# Editing an antibody Fv against ExbD

The target is the biopolymer transporter ExbD from the Bacteroidota/Chlorobiota group.

Target sequence (residues cited without a prefix): MESTSEMQRGVENPDIIDLITPDPTSGEVVLLIIEERPWGSDKNQLVQFDEKLNRYLAYILDGFLGRQYPQYENTPVRIQIDCVDEPTDERSLRFLEGVGMVCEQNGIGFRVRTV

Starting Fv (heavy chain H: and light chain L:, each numbered sequentially): VH: QVQLVQSGAEVKKPGSSVKVSCKASGYNFPPFIIHWVRQAPGQGLEWIGYIALLNDVTEYNQKFKDKATITADESTNTAYMELSSLRSEDTAVYYCARFFANASYWGQGTLVTVSS VL: DIQMTQSPSTLSASVGDRVTITCSASSSVYLLHWYQQKPGKAPKLLIYTASKLQSGVPARFSGSGSGTEFTLTISSLQPDDFATYYCHQYYISLWTFGQGTKVEVK

In silico complex, binder last:
Amino acid sequence: MESTSEMQRGVENPDIIDLITPDPTSGEVVLLIIEERPWGSDKNQLVQFDEKLNRYLAYILDGFLGRQYPQYENTPVRIQIDCVDEPTDERSLRFLEGVGMVCEQNGIGFRVRTV
Amino acid sequence: QVQLVQSGAEVKKPGSSVKVSCKASGYNFPPFIIHWVRQAPGQGLEWIGYIALLNDVTEYNQKFKDKATITADESTNTAYMELSSLRSEDTAVYYCARFFANASYWGQGTLVTVSS
Amino acid sequence: DIQMTQSPSTLSASVGDRVTITCSASSSVYLLHWYQQKPGKAPKLLIYTASKLQSGVPARFSGSGSGTEFTLTISSLQPDDFATYYCHQYYISLWTFGQGTKVEVK
């Protein structure tokens, strides 16, 4: 990580939170993950998601979100994946089910949305 | 609750090979990057490599690239590590492990002893 | 590759002592964890993401640090705390461990 890299949003870059935005309908702050590749299209996709989600969960659970954005300190949090197609393959579905369980156990919302 | 259960201890002669298994059980999620870690007697933890059970992606520590072969059987949620051309310095406890979202899971360890 | 160096390699201490272990990384690390390991047992996670206590870990354990310098502290050493401690990080699922710090009876 010593070399400068171009900061791009997306699952392939675990170093950033792609977007942080409030959802006035639910009252949650949403940490958005952007996936522009179809589900199952890249053999590395789920490994990259594993790392990206670990970074998001760490950012929330270590309290960094609340320190960086004090207005969200007591705001419920949702992780959301915005993707280009519905996940229908068994491997992606099993992965997403596990993520949902971990989020629930930690009081974090979880949603997958096709856009 | 995820559990990682490894195969039993092995005693091997130099020049032979050994295959250690690591079965993931419990609710089966999340699937599954399984790491292998070695610990020689009296020494620290060394990362060997991983396999993603879902899509057969592997990565290796360069030190072990010619020593270890990591494979998996997705249908049984089992990872395998084969060590080839065993030497006495390969004597170690070998662990499988997983880390995800503030949770760490380790197998009980498999002692591989290489002696003539 | 990131290299992780722990200090000290061995530490002699008595029950009740404050114990401090450091972990230095060759470049910035975000996902740093601390493990305790006793002989014949697998490592046990104590602290995740530098400072958060794992469930069931006594409050005498604490972690701090960011970037390249991290510290594990045991505020008042207990008999159960004589063990070896490892820092651990990962990036794109590549794992790195420090060489370990053995805490032993003075």
């Amino acid at each position: 990580m010593e070399s400068t890299s171009e900061m791009q949003r997306g699952v392939e870059n675990p170093d950033i939170i792609d977007l942080i935005t409030p959802d006035p309908t639910s009252g949650e702050v949403v940490l958005l993950i952007i996936e522009e590749r179809p589900w199952g299209s890249d053999k590395n996709q789920l490994v990259q998601f594993d790392e990206k989600l670990n970074r998001y969960l760490a950012y929330i659970l270590d309290g960094f979100l609340g320190r960086q954005y004090p207005q969200y300190e007591n705001t419920p949090v949702r992780i959301q994946i915005d993707c280009v197609d519905e996940p229908t393959d068994e491997r992606s579905l099993r992965f997403l089910e596990g993520v949902g369980m971990v989020c629930e156990q930690n009081g974090i919302g979880f949603r997958v949305r096709t856009v | 609750q995820v559990q990682l259960v490894q195969s039993g201890a092995e005693v091997k002669k130099p020049g032979s090979s050994v295959k250690v298994s690591c079965k993931a059980s419990g609710y089966n999620f999340p699937p599954f990057i399984i790491h292998w870690v070695r610990q020689a007697p009296g020494q620290g933890l060394e990362w060997i490599g991983y396999i993603a059970l879902l899509n057969d992606v592997t990565e290796y520590n360069q030190k072990f690239k010619d020593k270890a072969t990591i494979t998996a059987d997705e249908s049984t949620n089992t990872a395998y590590m084969e060590l080839s051309s065993l030497r006495s310095e390969d004597t170690a406890v070998y662990y499988c492990a997983r880390f995800f979202a503030n949770a760490s899971y380790w197998g009980q360890g498999t002692l591989v002893t290489v002696s003539s | 590759d990131i290299q992780m160096t722990q200090s000290p390699s061995t530490l002699s201490a008595s029950v009740g002592d404050r114990v401090t272990i450091t972990c230095s990384a060759s470049s910035s690390v975000y996902l740093l964890h601390w493990y305790q390991q006793k002989p014949g047992k697998a490592p046990k996670l104590l602290i995740y993401t530098a400072s958060k206590l794992q469930s069931g870990v006594p409050a005498r354990f604490s972690g701090s640090g960011s970037g390249t310098e991290f510290t594990l502290t045991i505020s008042s050493l207990q008999p159960d705390d004589f063990a070896t401690y490892y820092c651990h990080q990962y990036y794109i699922s590549l794992w790195t461990f420090g060489q370990g710090t053995k805490v032993e009876v003075k």

All structures and binding effects here are computed predictions, not measurements.

## H:F29L, H:L54T, H:F100L and L:Y91N

This mutant shrinks H:F29, which lies against R94, F95 and G98, and H:F100, which meets D50, N54 and V102. It also replaces H:L54, whose backbone hydrogen-bonds to R91, and L:Y91, which touches P14 and bonds to D15. Predicted affinity falls sharply, leaving the starting design as the current lead. No reliable pose emerges, possibly because so much aromatic surface disappears at once.

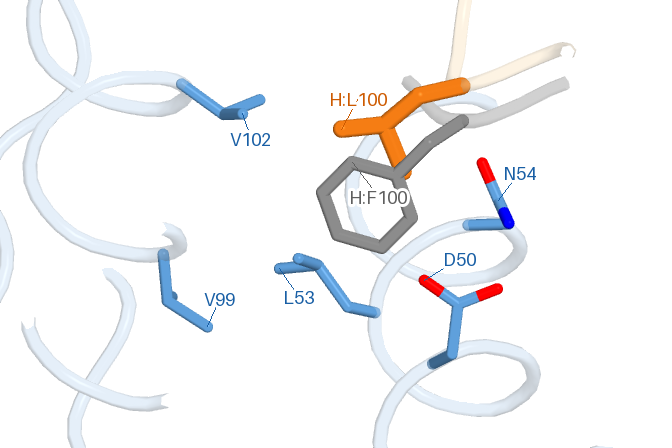
H:F100L, with the old side chain gray, the new one orange, and target residues including D50, N54 and V102 blue. These views use one predicted model apiece and draw its polar contacts as dashes; a bond that most other predictions lack is treated as absent in the text.

## H:P30Y, H:F32V, H:R98L and L:S27E

H:R98 in CDR-H3 forms a salt bridge with D50, while H:P30, H:F32 and L:S27 have no persistent partners. The mutant ranks far lower and cannot be placed with confidence. Leucine cannot pair with the D50 carboxylate, a plausible cause, although the other edits may contribute.

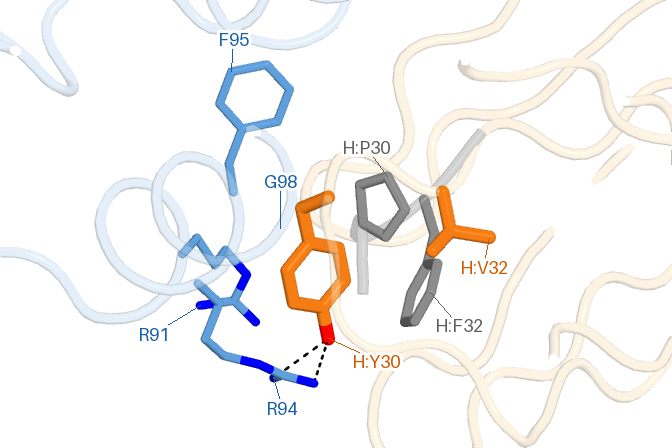
H:P30Y and H:F32V beside target R91, R94, F95 and G98.

## H:L54W and L:T49L

H:L54 in CDR-H2 engages R91 through its backbone, and L:T49 in CDR-L2 only grazes A58 and D62. Enlarging both is computed to be favorable, and the mutant becomes the current lead. H:W54 keeps the hydrogen bond and adds packing against R91, while L:L49 settles against A58 and L61. A broad indole suits arginine's long side chain, and leucine suits a nonpolar helical patch, so either edit could explain the gain.

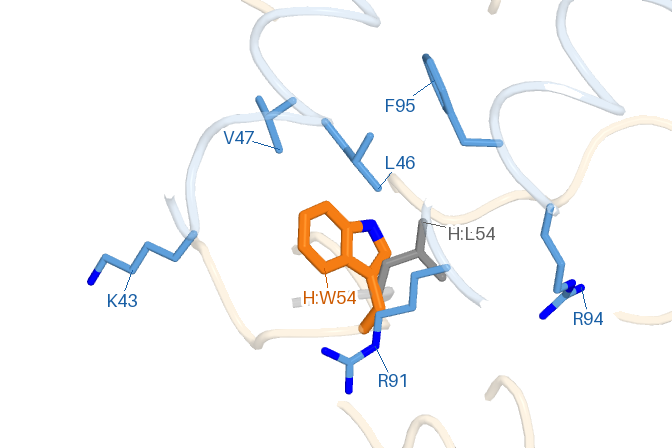
H:L54W among target L46, V47, R91 and F95.

## L:L31M, L:S51P, L:I92T and L:S93I

L:L31 rests on R55, the CDR-L3 backbone at L:I92 and L:S93 hydrogen-bonds to E51, and L:S51 makes no lasting contact. With these edits the modelled interface deteriorates. L:M31 extends to N54 and A58, but the backbone bonds to E51 give way to packing or a glancing touch. The extra surface probably fails to compensate for leaving that carboxylate less well satisfied.

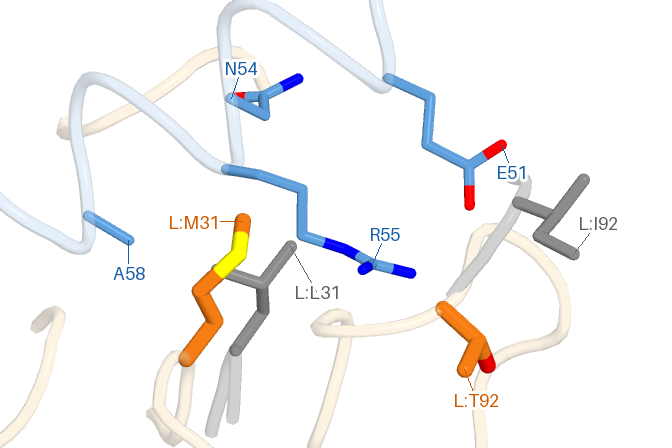
L:L31M and L:I92T with target E51, N54, R55 and A58.

## H:P30A and L:I92M

In the current lead, H:P30 in CDR-H1 leans on R94, and the L:I92 backbone bonds to E51. This mutant ranks lower. Methionine preserves the bond, but alanine loses R94, and the neighboring H:F29 and H:F32 release G98 and L46, respectively. A less well seated CDR-H1 may be responsible.

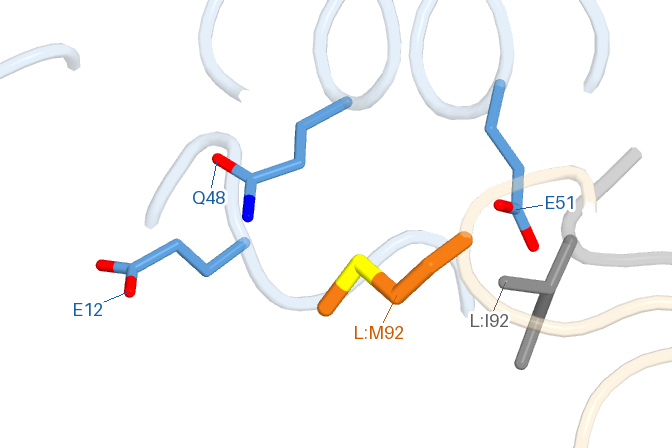
L:I92M near target E12, Q48 and E51.

## H:F29T and H:A101L

H:F29 covers F95 and G98, while H:A101 in CDR-H3 touches L57 and makes a backbone hydrogen bond to N54. Predicted affinity falls. H:L101 retains its contacts and also reaches V102, but H:T29 disengages. The likelier cost is exchanging an aromatic ring for a short polar group at a hydrophobic patch.

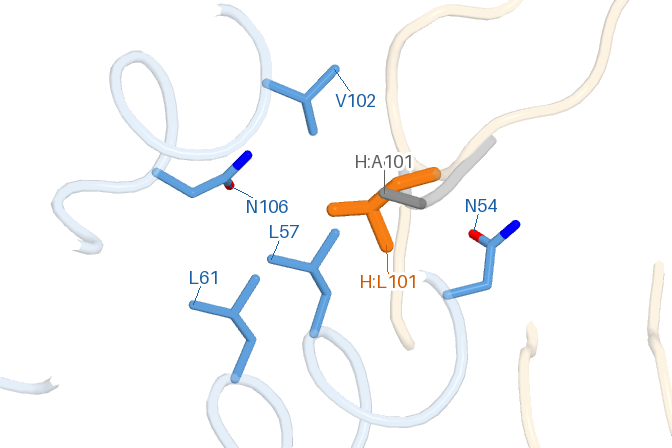
H:A101L with target N54, L57, L61 and V102.

## H:P30S and L:I92G

These edits remove the H:P30 ring, which contacts R94, and the side chain of L:I92, whose backbone bonds to E51. The mutant ranks higher and is carried forward as the current lead. Glycine keeps the bond, which needs no side chain, but H:S30 has no stable contact and L:S93 loses its own bond to E51. The contacts do not explain the gain; greater freedom for the loops to settle is one possibility.

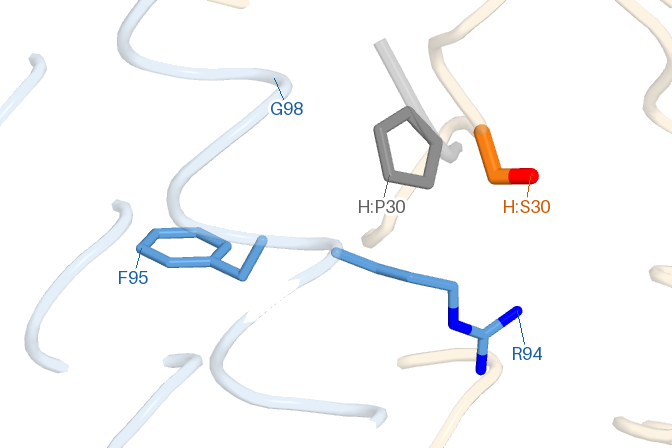
H:P30S beside target R94, F95 and G98.

## L:Y30M and L:L31I

In CDR-L1, L:Y30 brushes R55, and L:L31 lightly touches R55 and A58. The pair of edits is computed to be strongly unfavorable. L:M30 stays marginal and L:I31 fits against N54 and A58, yet H:F32 loses L46, V47 and F95. The local contacts offer little explanation for so large an effect.

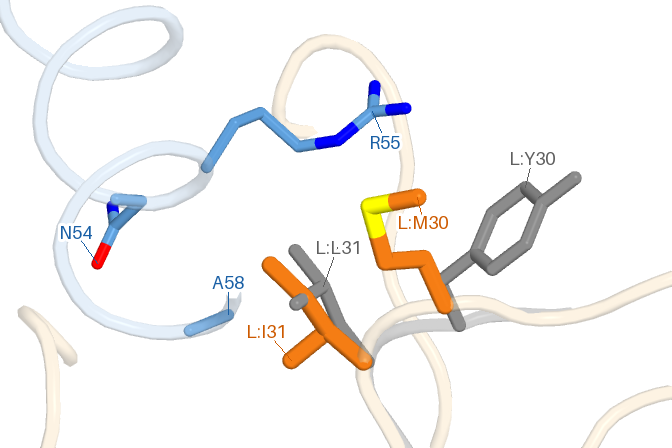
L:L31I and L:Y30M facing target N54, R55 and A58.

## H:N55S, H:N102S, L:L31I and L:L49T

H:N55 hydrogen-bonds to the K43 backbone, and H:N102 to N106. L:L31 skims R55 and A58, while L:L49, here returned to threonine, lies against A58, L61 and D62. Predicted affinity rises, and all four edits pass into the current lead.

H:S55 keeps its bond and nestles against K43, H:S102 bonds to both Q105 and N106, and L:Y48 gains a bond to N106. L:I31 spans N54, R55 and A58, while L:T49 retains A58 and L61. The shorter serines may allow a closer approach, though no edit is isolated. Because L:L31I also appears in the preceding mutant, the loss there may reflect L:Y30M or the combination.

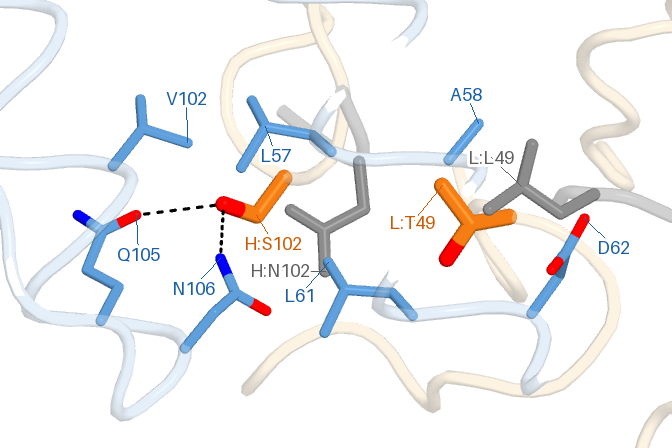
L:L49T and H:N102S with target A58, L61, D62, Q105 and N106.

## H:S30K and H:P31D

Charges replace H:S30, which just reaches R91, and H:P31, which sits on F95. The modelled interface deteriorates badly. Lysine lies along R94, but aspartate finds no regular partner. Losing a nonpolar ring at F95 is probably costly, and lysine may be a poor match for an already basic surface.

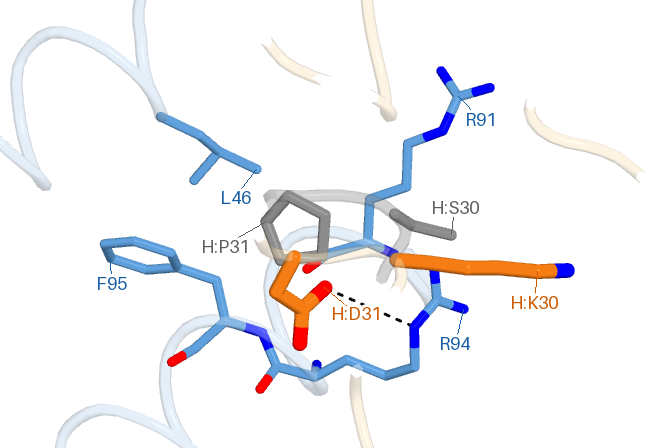
H:S30K and H:P31D near target L46, R91, R94 and F95.

## H:Y27F and H:N28D

Neither H:Y27 nor H:N28 in CDR-H1 consistently touches the target in the current lead. Removing the hydroxyl from one and charging the other leaves predicted affinity essentially unchanged, and the edits are not kept. H:F27 meets M101 and H:D28 grazes R94, suggesting that such peripheral contacts add little or that their effects cancel.

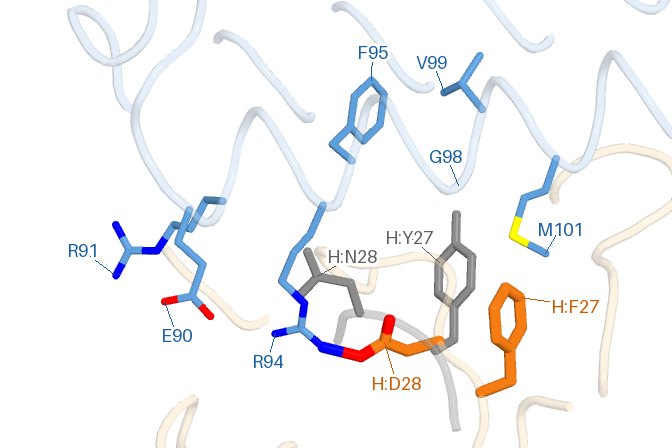
H:N28D and H:Y27F with target R94, F95, G98 and M101.

## H:F99G and H:S102D

Within CDR-H3, the H:F99 backbone bonds to N54, and H:S102 to Q105 and N106. This mutant ranks much lower. Neither new residue holds a contact, the binder shifts, and H:F100 leaves L53. Glycine may deprive the loop of support, while an aspartate side chain cannot donate hydrogen bonds as serine does.

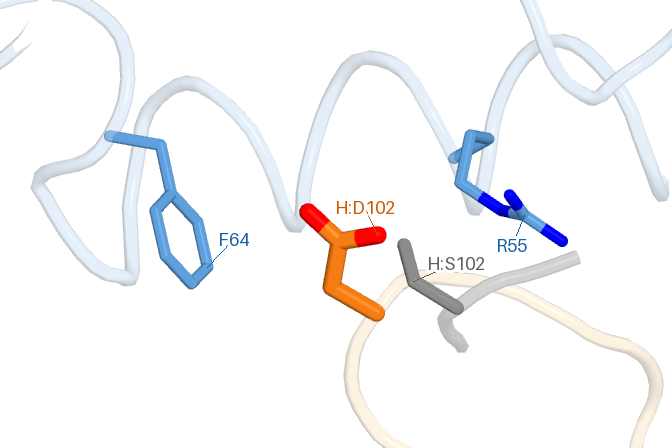
H:S102D with target R55 and F64, the earlier binder superimposed on the new pose.

## H:N28S, H:I33T, H:S55K and L:Y48I

H:I33 contacts V47 and D50, H:S55 bonds to the K43 backbone, and framework L:Y48 both touches and bonds to N106; H:N28 has no fixed partner. Predicted affinity falls steeply, and no dependable pose is found. Added polarity beside V47, lysine beside K43 and the missing tyrosine hydroxyl are all possible causes.

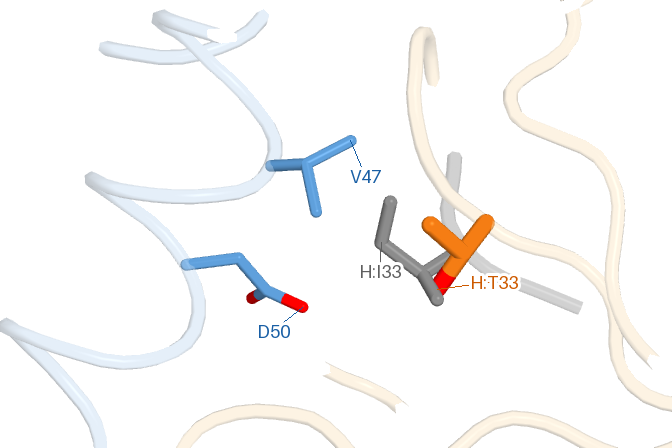
H:I33T beside target V47 and D50.

## H:I33Y and H:Y50N

H:I33 in CDR-H1 and H:Y50 in CDR-H2 converge on V47, with H:I33 also touching D50. The mutant is computed to be highly unfavorable, and its placement is uncertain. Tyrosine may crowd the helix where isoleucine fits, while asparagine would withdraw nonpolar cover from V47.

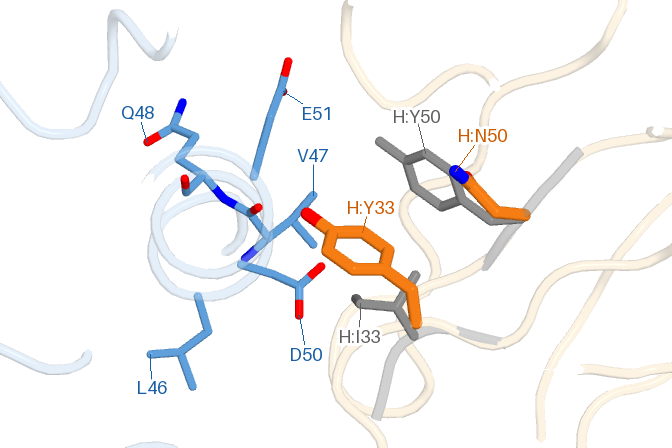
H:I33Y and H:Y50N overlaid on the earlier pose, with target V47, D50 and E51.

## H:F100Y and L:Y30E

H:F100 sits among D50, L53, N54, L57 and V102, and L:Y30 now rests on R55. The modelled interface deteriorates severely. H:Y100 loses L53 and L57, suggesting that its hydroxyl is unwelcome between the helices. L:E30 forms a salt bridge with R55 but also approaches the like-charged D15, which may offset that attraction.

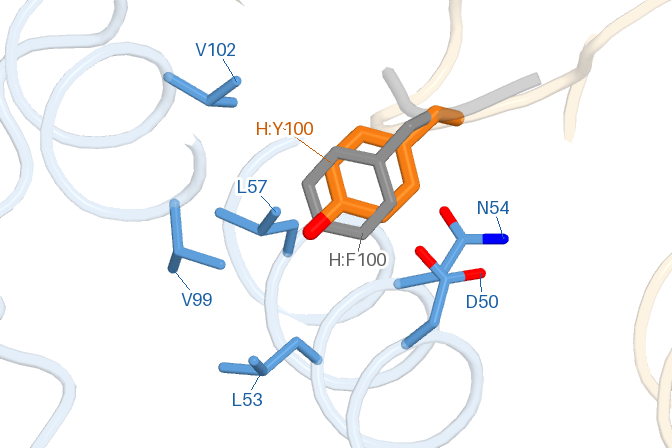
H:F100Y among target D50, L53, N54, L57 and V102.

## H:Y27D, H:V57I, L:Y48N and L:K52R

H:V57 touches K43, N44 and V47, L:Y48 bonds to N106, and L:K52 lies on L61, while H:Y27 is unengaged. The mutant ranks lower. In a shifted pose, H:D27 stays free, H:I57 loses N44, and L:N48 and L:R52 meet D62. The bonds from L:Y48 to N106 and from H:S102 to Q105 and N106 vanish, and the new D62 contacts appear to be a poor substitute.

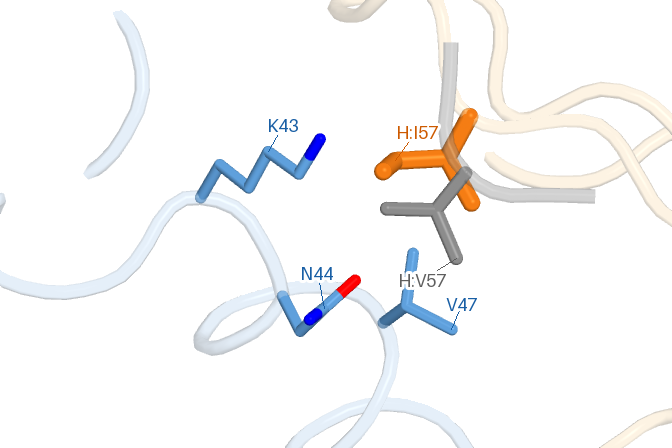
H:V57I with target K43, N44 and V47.

## H:I33V and H:S55K

These edits trim H:I33, which abuts V47 and D50, and lengthen H:S55, which bonds to the K43 backbone. Predicted affinity falls a long way, with no trustworthy pose. Lysine removes the small hydroxyl partner and may repel K43. However, both mutants containing H:S55K also alter H:I33, so the effects cannot be separated.

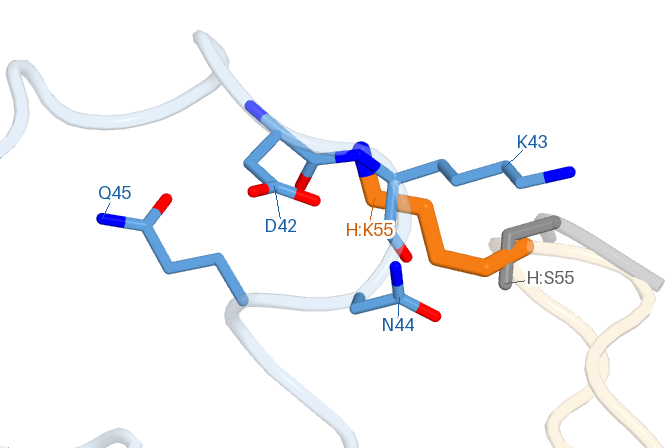
H:S55K overlaid on the earlier pose, near target D42, K43 and N44.

## H:N28F and H:S102P

H:N28 has no sustained contact, whereas H:S102 hydrogen-bonds to Q105 and N106. Replacing them is computed to be very unfavorable. H:F28 merely brushes R94, and H:P102 only skims V102 and N106. Proline lacks both a hydroxyl and a backbone NH and may also distort CDR-H3, consistent with H:F100 losing L53 and L:Y48 losing its bond to N106.

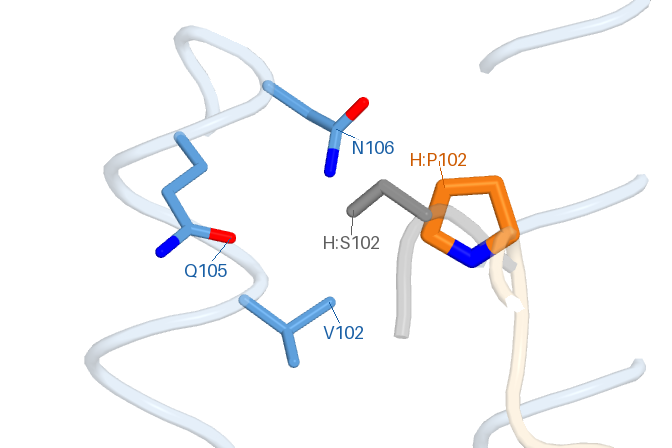
H:S102P beside target V102, Q105 and N106.

## The final design and what ExbD asks of a binder

The best design overall carries H:P30S, H:L54W, H:N55S, H:N102S, L:L31I and L:I92G. It ranks far higher than the starting Fv, and its interface is predicted with confidence.

Final Fv: VH: QVQLVQSGAEVKKPGSSVKVSCKASGYNFSPFIIHWVRQAPGQGLEWIGYIALWSDVTEYNQKFKDKATITADESTNTAYMELSSLRSEDTAVYYCARFFASASYWGQGTLVTVSS VL: DIQMTQSPSTLSASVGDRVTITCSASSSVYILHWYQQKPGKAPKLLIYTASKLQSGVPARFSGSGSGTEFTLTISSLQPDDFATYYCHQYYGSLWTFGQGTKVEVK

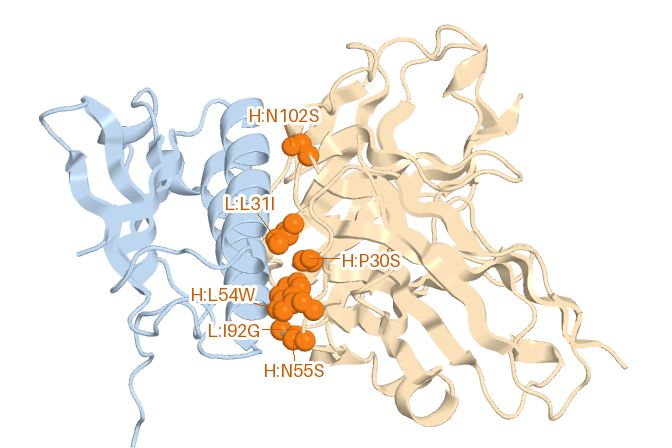
The final complex, with the target pale blue, the binder pale orange and side chains that differ from the start as orange spheres.

The predictions favor close nonpolar packing along the target helix running from N44 toward D62. H:I33, H:Y50 and H:V57 gather around V47, and the large ring of H:W54 links L46 and V47 with R91. Phenylalanine at H:100 reaches L53, L57 and V102, while H:P31 covers F95. The compact, branched L:I31 and L:T49 suit the surface around A58.

The favored polar contacts are salt bridges from H:R98 to D50 and H:E74 to R91, a backbone bond from H:F99 to N54, and tyrosine hydrogen bonds from L:Y90 to E51 and L:Y48 to N106. Small hydroxyl side chains at H:55 and H:102 serve the K43 backbone and the Q105 and N106 pair, respectively.

The predictions disfavor mutants that reshape H:I33, replace H:R98 or H:F100, strip the rings from H:F29, L:Y30 or L:Y48, put charge at H:31, H:55 or H:102, or put proline at H:102. Since every mutant combines edits, these preferences remain inferences, but added contacts repeatedly fail to raise predicted affinity when established ones are sacrificed.